# Mutating a minibinder against a dodecin domain-containing protein

The target is a dodecin domain-containing protein from Alphaproteobacteria, and the binder is a 71-residue minibinder. All structures and binding changes here are computational predictions, not experimental observations.

Target sequence: MAIMKSEQIMAESTKSFEDAIQTAVSRFSKTVRGLASANVNNMSTTVKNGKIATYRVNLQMTFEIEPAVTKAKKTK

Starting design: SFPNVTEGGLDADFRAVIPVKDMAKVTAKDLQGFLKDFAKYLAEEKGVEPATIYLFVKPNGVVLLAKRVNN

This is the structural model for those sequences.
Amino acid sequence: MAIMKSEQIMAESTKSFEDAIQTAVSRFSKTVRGLASANVNNMSTTVKNGKIATYRVNLQMTFEIEPAVTKAKKTK
Amino acid sequence: SFPNVTEGGLDADFRAVIPVKDMAKVTAKDLQGFLKDFAKYLAEEKGVEPATIYLFVKPNGVVLLAKRVNN
Repeated sequence: MAIMKSEQIMAESTKSFEDAIQTAVSRFSKTVRGLASANVNNMSTTVKNGKIATYRVNLQMTFEIEPAVTKAKKTK
Repeated sequence: SFPNVTEGGLDADFRAVIPVKDMAKVTAKDLQGFLKDFAKYLAEEKGVEPATIYLFVKPNGVVLLAKRVNN
């Protein structure tokens, strides 16, 4: 049985929404073992000199919080 | 981190509605284009540089809301 946790994080990129999401997923997956999903809560941009400066996504990351501890106990 | 923002909870200075017949065919690149076009419109037609433009996806289109720095 897995317990899931969800956290809201912001990701930002000068390139695109896709780059912001990919970078955030890559970095976040290194800090947890059971990253299951990343859902976009909202999208926005910052603007400078009449142009898009950064692309921002608010992401809801859903991941397992017991897989290491619970899996070790279950396999014993 | 910045809060989860809804369309109805945002006090925006400028609003644009972009109707779309088939939202399933809209890509991230399309969304970025809508944002670029709106930023250009505000600068060229309104003489305004917003700090942030929020984008909300709806079943029949996209809503863009712009917030000024000095507001």

The binder's second strand pairs with a target strand, with backbone hydrogen bonds from binder A51, I53 and L55 to target V47, T45 and M43. Alongside it, the binder's first helix sets A28, L31, Q32 and L35 against a surface that includes target F17, E18, M43, T45 and Y55. Binder loop residues E49 and P50 meet target V47 to N49, while F2 and N4 reach the target from near the binder's N-terminus. This design is the first baseline.

## 1. K36M

Binder K36, on the first helix, only grazes target I52 and Y55. With methionine here, the design is predicted to bind much more weakly, and the baseline stays. The binder can no longer be placed reliably on the target, an effect that lysine's faint contacts do not explain.

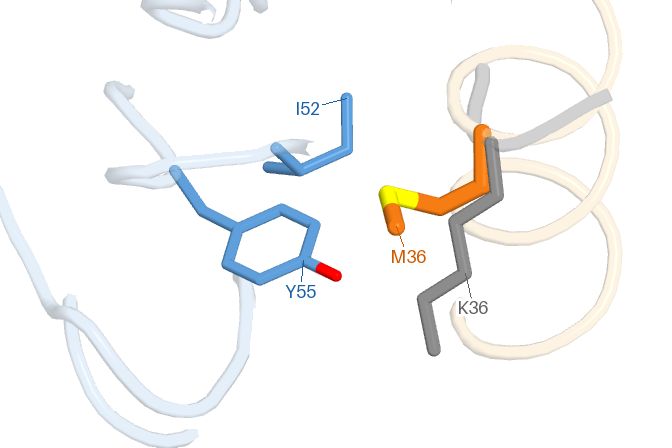
K36M laid onto the baseline pose, with the old side chain gray, the new one orange, and target I52 and Y55 blue. These views use one predicted model apiece and draw its polar contacts as dashes; the description keeps to bonds found in a majority of the models.

## 2. P50D

Binder P50 sits in the loop before the second strand and rests against target V47. Predicted affinity increases greatly with aspartate, and this design becomes the baseline.

D50 hydrogen-bonds to the backbone of target N49. Binder E49 gives up its contact with target K48 and its earlier hydrogen bond for backbone pairing with target N49 and G50, and binder A39 now meets target V47. Removing proline's constraint probably lets the loop fit the target's turn more closely.

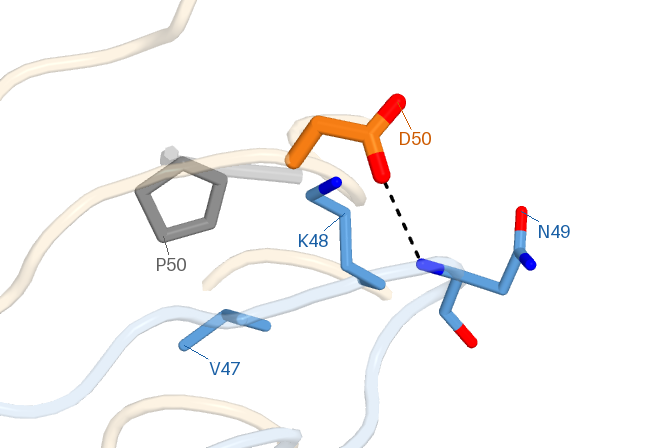
P50D beside target V47, K48 and N49.

## 3. A39K

Binder A39, on the first helix, lies against target V47. The predicted effect of lysine is strongly negative, so alanine stays. No dependable binding arrangement emerges, perhaps because a long, charged side chain cannot fit where a methyl group meets a nonpolar surface.

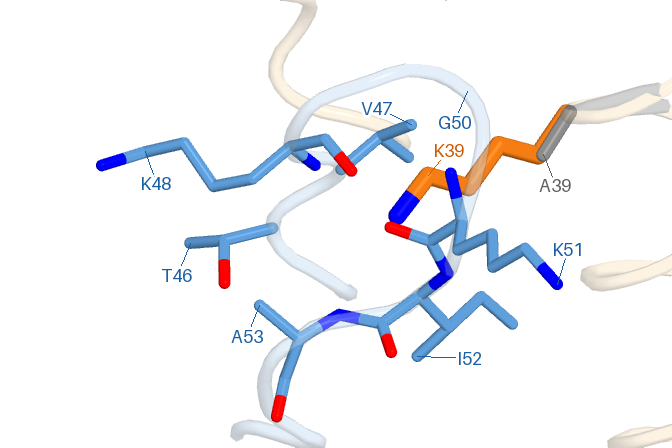
A39K laid onto the baseline pose, near target V47, K48, G50 and I52.

## 4. Q32I, D50G, A51L

Binder Q32 contacts target S16, F17 and Y55 and hydrogen-bonds to the F17 backbone. Binder D50 and A51 bond to the backbones of target N49 and V47, respectively. Together the mutations are predicted to be highly deleterious, and none is kept.

The binder's placement becomes uncertain. Losing two polar side chains that can bond to the target backbone is a plausible cause, though no mutation is isolated.

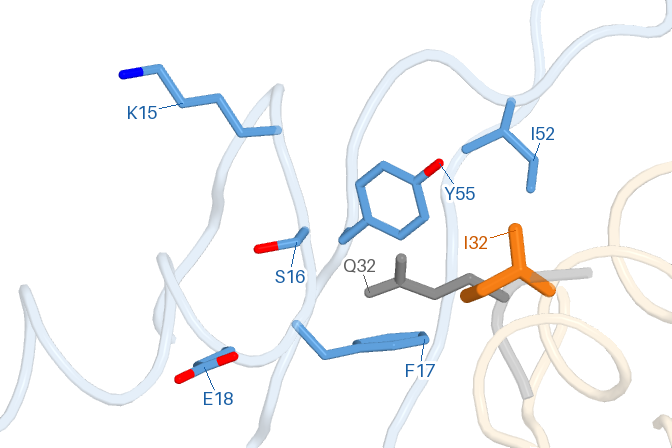
Q32I among target S16, F17, E18 and Y55.

## 5. A28F

Binder A28, early in the first helix, touches target E18. The phenylalanine design is predicted to bind more tightly and becomes the baseline. The ring keeps that contact and also reaches target F17, I21 and M43, likely covering a hydrophobic patch that alanine leaves open.

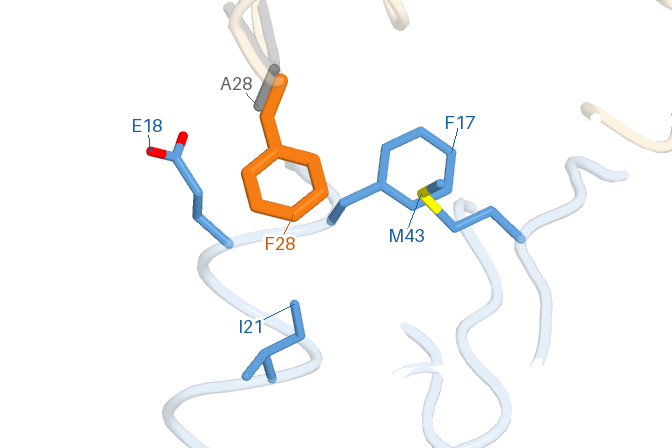
A28F with target F17, E18, I21 and M43.

## 6. L31A, L35Q, E49Q

On the binder helix, L31 contacts target M43, and L35 contacts target F17 and T45. Binder E49 pairs with the backbone of target N49 and G50. This combination is expected to hurt binding badly, and the baseline stands.

The contacts persist, with additions: A31 touches target F17, Q35 hydrogen-bonds to target T45, and Q49 bonds to the target G50 backbone. These gains may not repay the loss of two leucines' hydrophobic bulk.

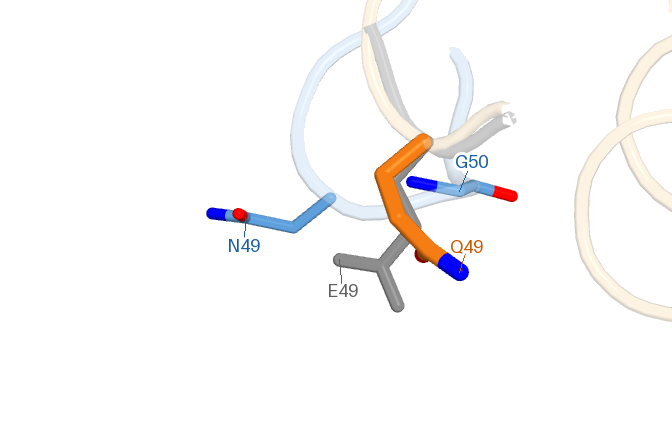
E49Q beside target N49 and G50.

## 7. L35Y, A51T, Y54F

Binder L35 lies against target F17 and T45. On the binder strand, A51 pairs with target V47 and Y54 touches target S44. Predicted affinity decreases sharply, so the design is set aside.

T51 and F54 preserve their contacts. Y35 adds target S44 and a hydrogen bond to the target M43 backbone, while binder L55 loses its packing against M43. Tyrosine may crowd the paired strands, but the other mutations could contribute.

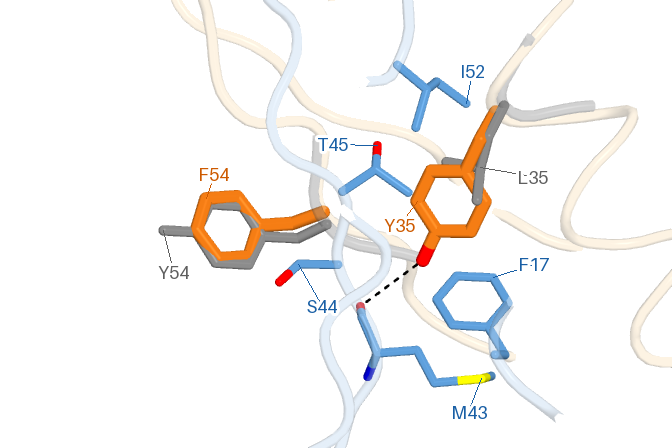
L35Y and Y54F with target F17, M43, S44, T45 and I52.

## 8. A43K

Binder A43, on the first helix, has only a glancing contact with target G50. Lysine is predicted to be neutral and is not adopted.

K43 leans on target G50 and hydrogen-bonds to both the backbone and side chain of target N49, while binder D50 gains contact with target K48. Such bonds may yield little when they compete with water and restrain a flexible side chain.

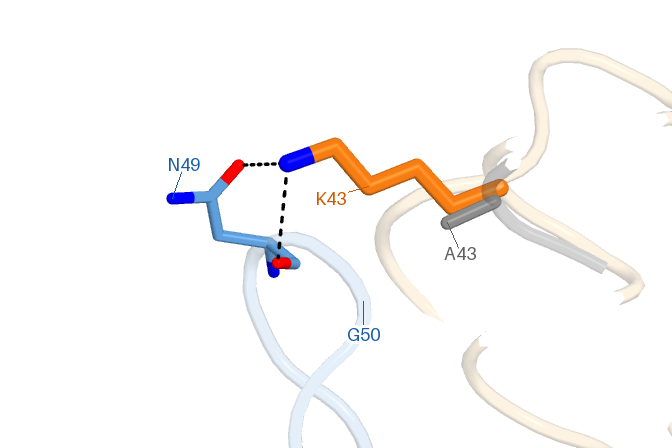
A43K next to target N49 and G50.

## 9. L55K

Binder L55 both pairs with the backbone of target M43 and nestles against that residue. The lysine design is predicted to bind far more weakly, so leucine stays. K55 keeps both interactions, but binder L31 loses contact with target M43. The likely cost is a charge placed in a hydrophobic cluster.

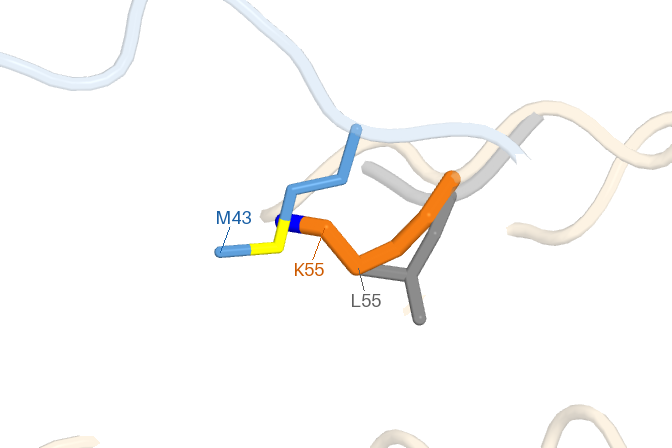
L55K against target M43.

## 10. Q32E, L35I, K36A

Along the binder helix, Q32 contacts target S16, F17 and Y55, L35 contacts target F17 and T45, and K36 now rests on target I52. The predicted effect is positive, and all three mutations enter the baseline.

E32 keeps glutamine's contacts, including a hydrogen bond to the target F17 backbone. I35 reaches target I52 as A36 largely withdraws from it. Binder F2 gains target M10, R56 and V57, and binder F28 loses target E18. Better helix packing may be responsible, but the credit cannot be divided. The result also suggests that losing lysine's charge does not alone explain design 1.

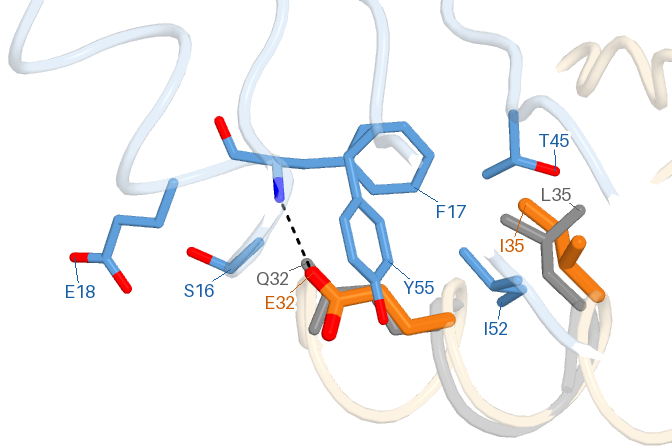
Q32E and L35I with target S16, F17, T45, I52 and Y55.

## 11. F28L

Binder F28 covers target F17, I21 and M43. Predicted affinity is essentially unchanged with leucine, and F28 remains. L28 touches target F17 and E18, while binder L31 loses target M43. A sizeable hydrophobic side chain seems sufficient here, even without a ring.

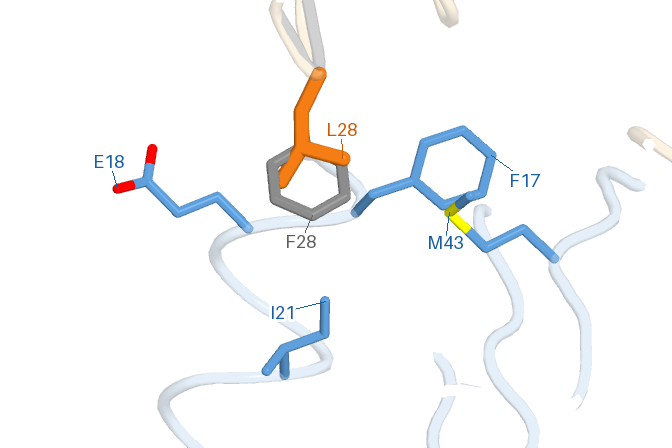
F28L among target F17, E18, I21 and M43.

## 12. F2I, E32W, E49Y

Binder F2 lies on target M10, A11, R56 and V57. Binder E32 bonds to the target F17 backbone, and E49 pairs with target N49 and G50. The mutations are predicted to be strongly deleterious and are dropped.

I2 only brushes target Q8 and N58, and the hydrogen bond to target N42 passes from binder N4 to the V5 backbone. Y49 preserves the loop pairing. W32 contacts target I52 and hydrogen-bonds to target Y55, but leaves S16 and F17. Losing that helix anchor is a likely contributor.

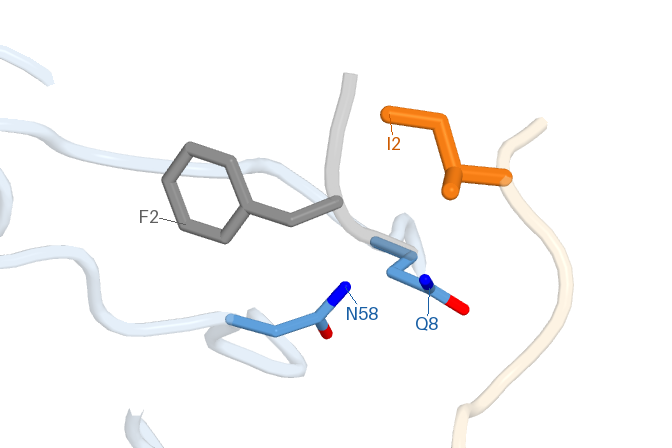
F2I near target Q8 and N58, with the old binder laid onto the new pose.

## 13. E49S

Binder E49 touches target N49 and pairs with the backbone of target N49 and G50. Serine is expected neither to help nor to hurt, and the baseline stays. S49 retains these interactions, which probably depend little on the side chain. Binder F2 loses target M10, R56 and V57 at no apparent cost.

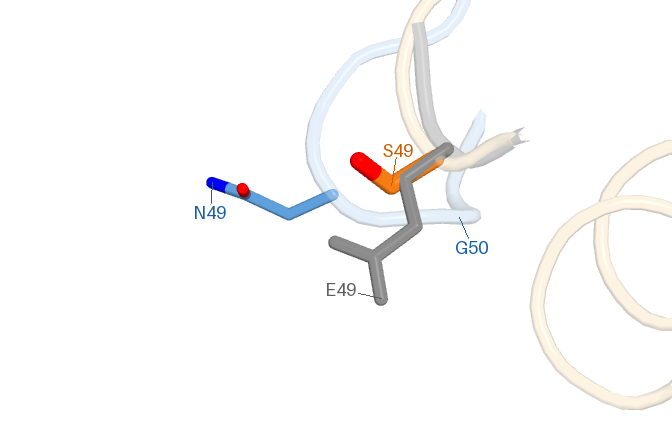
E49S beside target N49 and G50.

## 14. N4G, I53Q, Y54S

Binder N4 touches target N41 and hydrogen-bonds to target N42. Binder I53 pairs with target T45 and rests on target V47, while Y54 touches target S44. The predicted effect is large and negative, so none is carried forward.

G4 makes no lasting contact, S54 only skims target M43 and S44, and binder F2 loses most of its packing. Q53 keeps isoleucine's contacts but puts a polar amide against nonpolar target V47. That mismatch may add to the other losses.

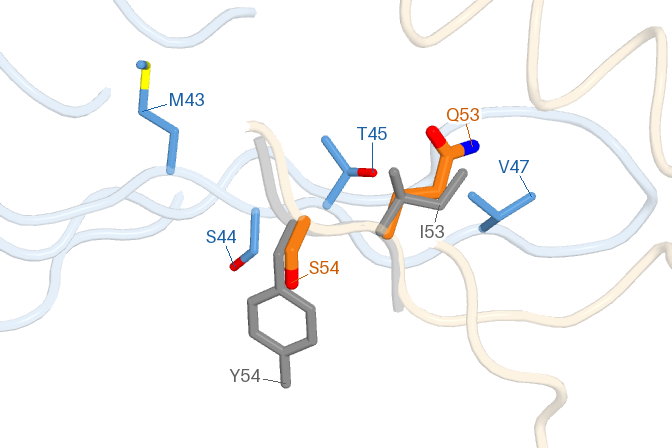
I53Q and Y54S along target M43, S44, T45 and V47.

## 15. V57Q

Binder V57, on the second strand, is just within reach of target M43. Glutamine is predicted to be neutral, and valine stays. Q57 is equally marginal, which suggests a peripheral position, although binder L55 loses its packing against target M43.

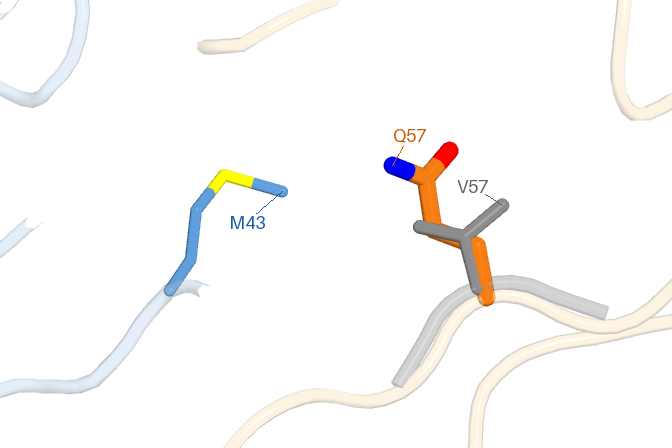
V57Q near target M43.

## 16. F2D, K25G, I53V

Binder F2 contacts target M10, A11, R56 and V57, while binder loop residue K25 has no consistent target partner. Binder I53 pairs with target T45 and touches target V47. Predicted affinity stays about level, and the baseline is retained.

Neither D2 nor G25 engages the target, and V53 keeps only the backbone pairing. Binder N4 loses target N41 and N42, and L31 loses target M43. The N-terminal contacts therefore appear to contribute little.

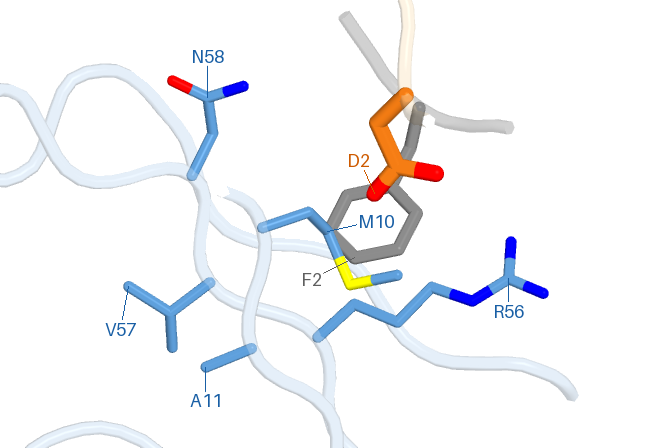
F2D with target M10, A11, R56, V57 and N58.

## 17. E32V, A51L, I53Q

Binder E32 contacts target S16, F17 and Y55. Binder A51 and I53 pair with target V47 and T45, with I53 also touching V47. This design is predicted to bind much more weakly and is not kept.

V32 still touches target F17 and Y55 but loses S16 and the bond to the F17 backbone. The strands stay paired, with L51 rather than Q53 against target V47. Binder F2 and L31 also lose contacts. The missing hydrogen bond and the polar residue at 53 are both plausible causes, echoing designs 12 and 14.

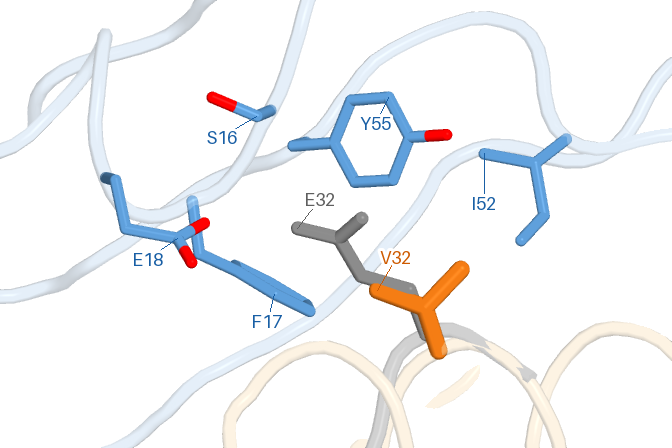
E32V among target S16, F17, E18, I52 and Y55.

## 18. Y54N

Binder Y54 lies across the paired strands from target S44 and touches it. The predicted effect of asparagine is negligible, so tyrosine stays. N54 only brushes target M43 and S44, and binder F2 again loses most of its contacts. The tyrosine ring seems dispensable, so its loss alone is unlikely to explain design 14.

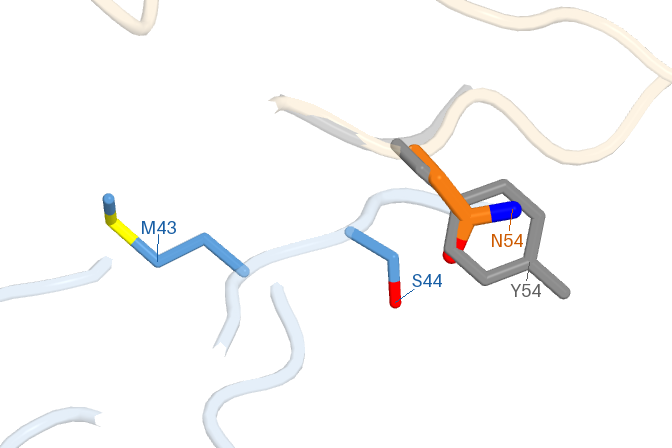
Y54N beside target M43 and S44.

## 19. V5L

Binder V5, in the N-terminal loop, makes faint contact with target N42. Leucine is predicted to bind about as tightly and is not adopted. L5 sits more fully against target N42, while binder F2 loses target M10, R56 and V57. This fits an N-terminus that can rearrange with little consequence.

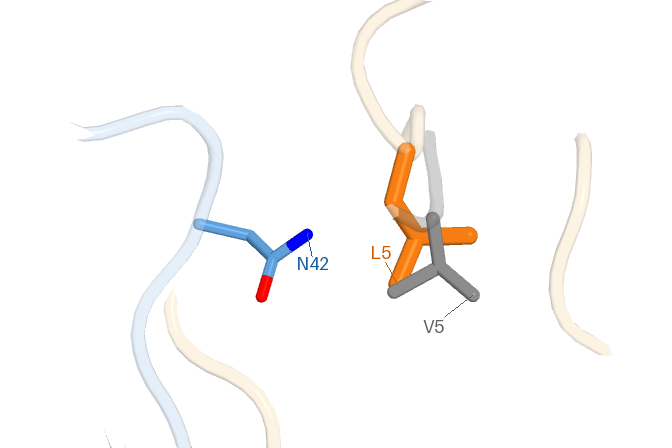
V5L next to target N42.

## The best design and what the target wants

Design 10 is the best overall. It carries A28F, Q32E, L35I, K36A and P50D, has a confidently modelled interface, and is predicted to bind far more tightly than the start.

Final design: SFPNVTEGGLDADFRAVIPVKDMAKVTFKDLEGFIADFAKYLAEEKGVEDATIYLFVKPNGVVLLAKRVNN

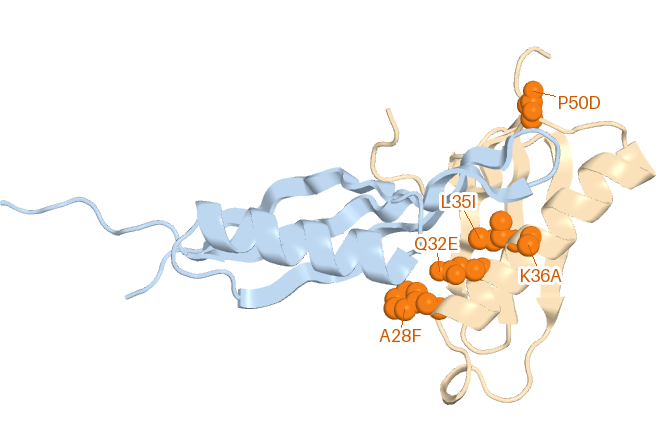
The final complex, with the target pale blue, the binder pale orange, and side chains that differ from the start as orange spheres.

The predictions favor a binder that pairs its backbone at positions 51, 53 and 55 with target V47, T45 and M43, and extends that pairing through position 49 to target N49 and G50. Aspartate in place of proline at binder position 50 gives the largest predicted gain, while position 49 accepts glutamate or serine.

They also favor hydrophobic cover over target F17, M43, V47 and I52. On the binder, that means phenylalanine or leucine at 28, aliphatic side chains at 31, 35, 53 and 55, and a small residue at 39. Position 32 appears best served by glutamate or glutamine bonded to the target F17 backbone. The preferences at 31, 32, 35 and 53 are less certain because they rest on combined mutations.

The predictions disfavor lysine at binder positions 39 and 55 and methionine at 36. Combinations with a hydrophobic residue at 32, glutamine or tyrosine at 35, a larger residue at 51, or glutamine at 53 also fare poorly. Extra contacts at the rim or from the N-terminus bring little predicted benefit.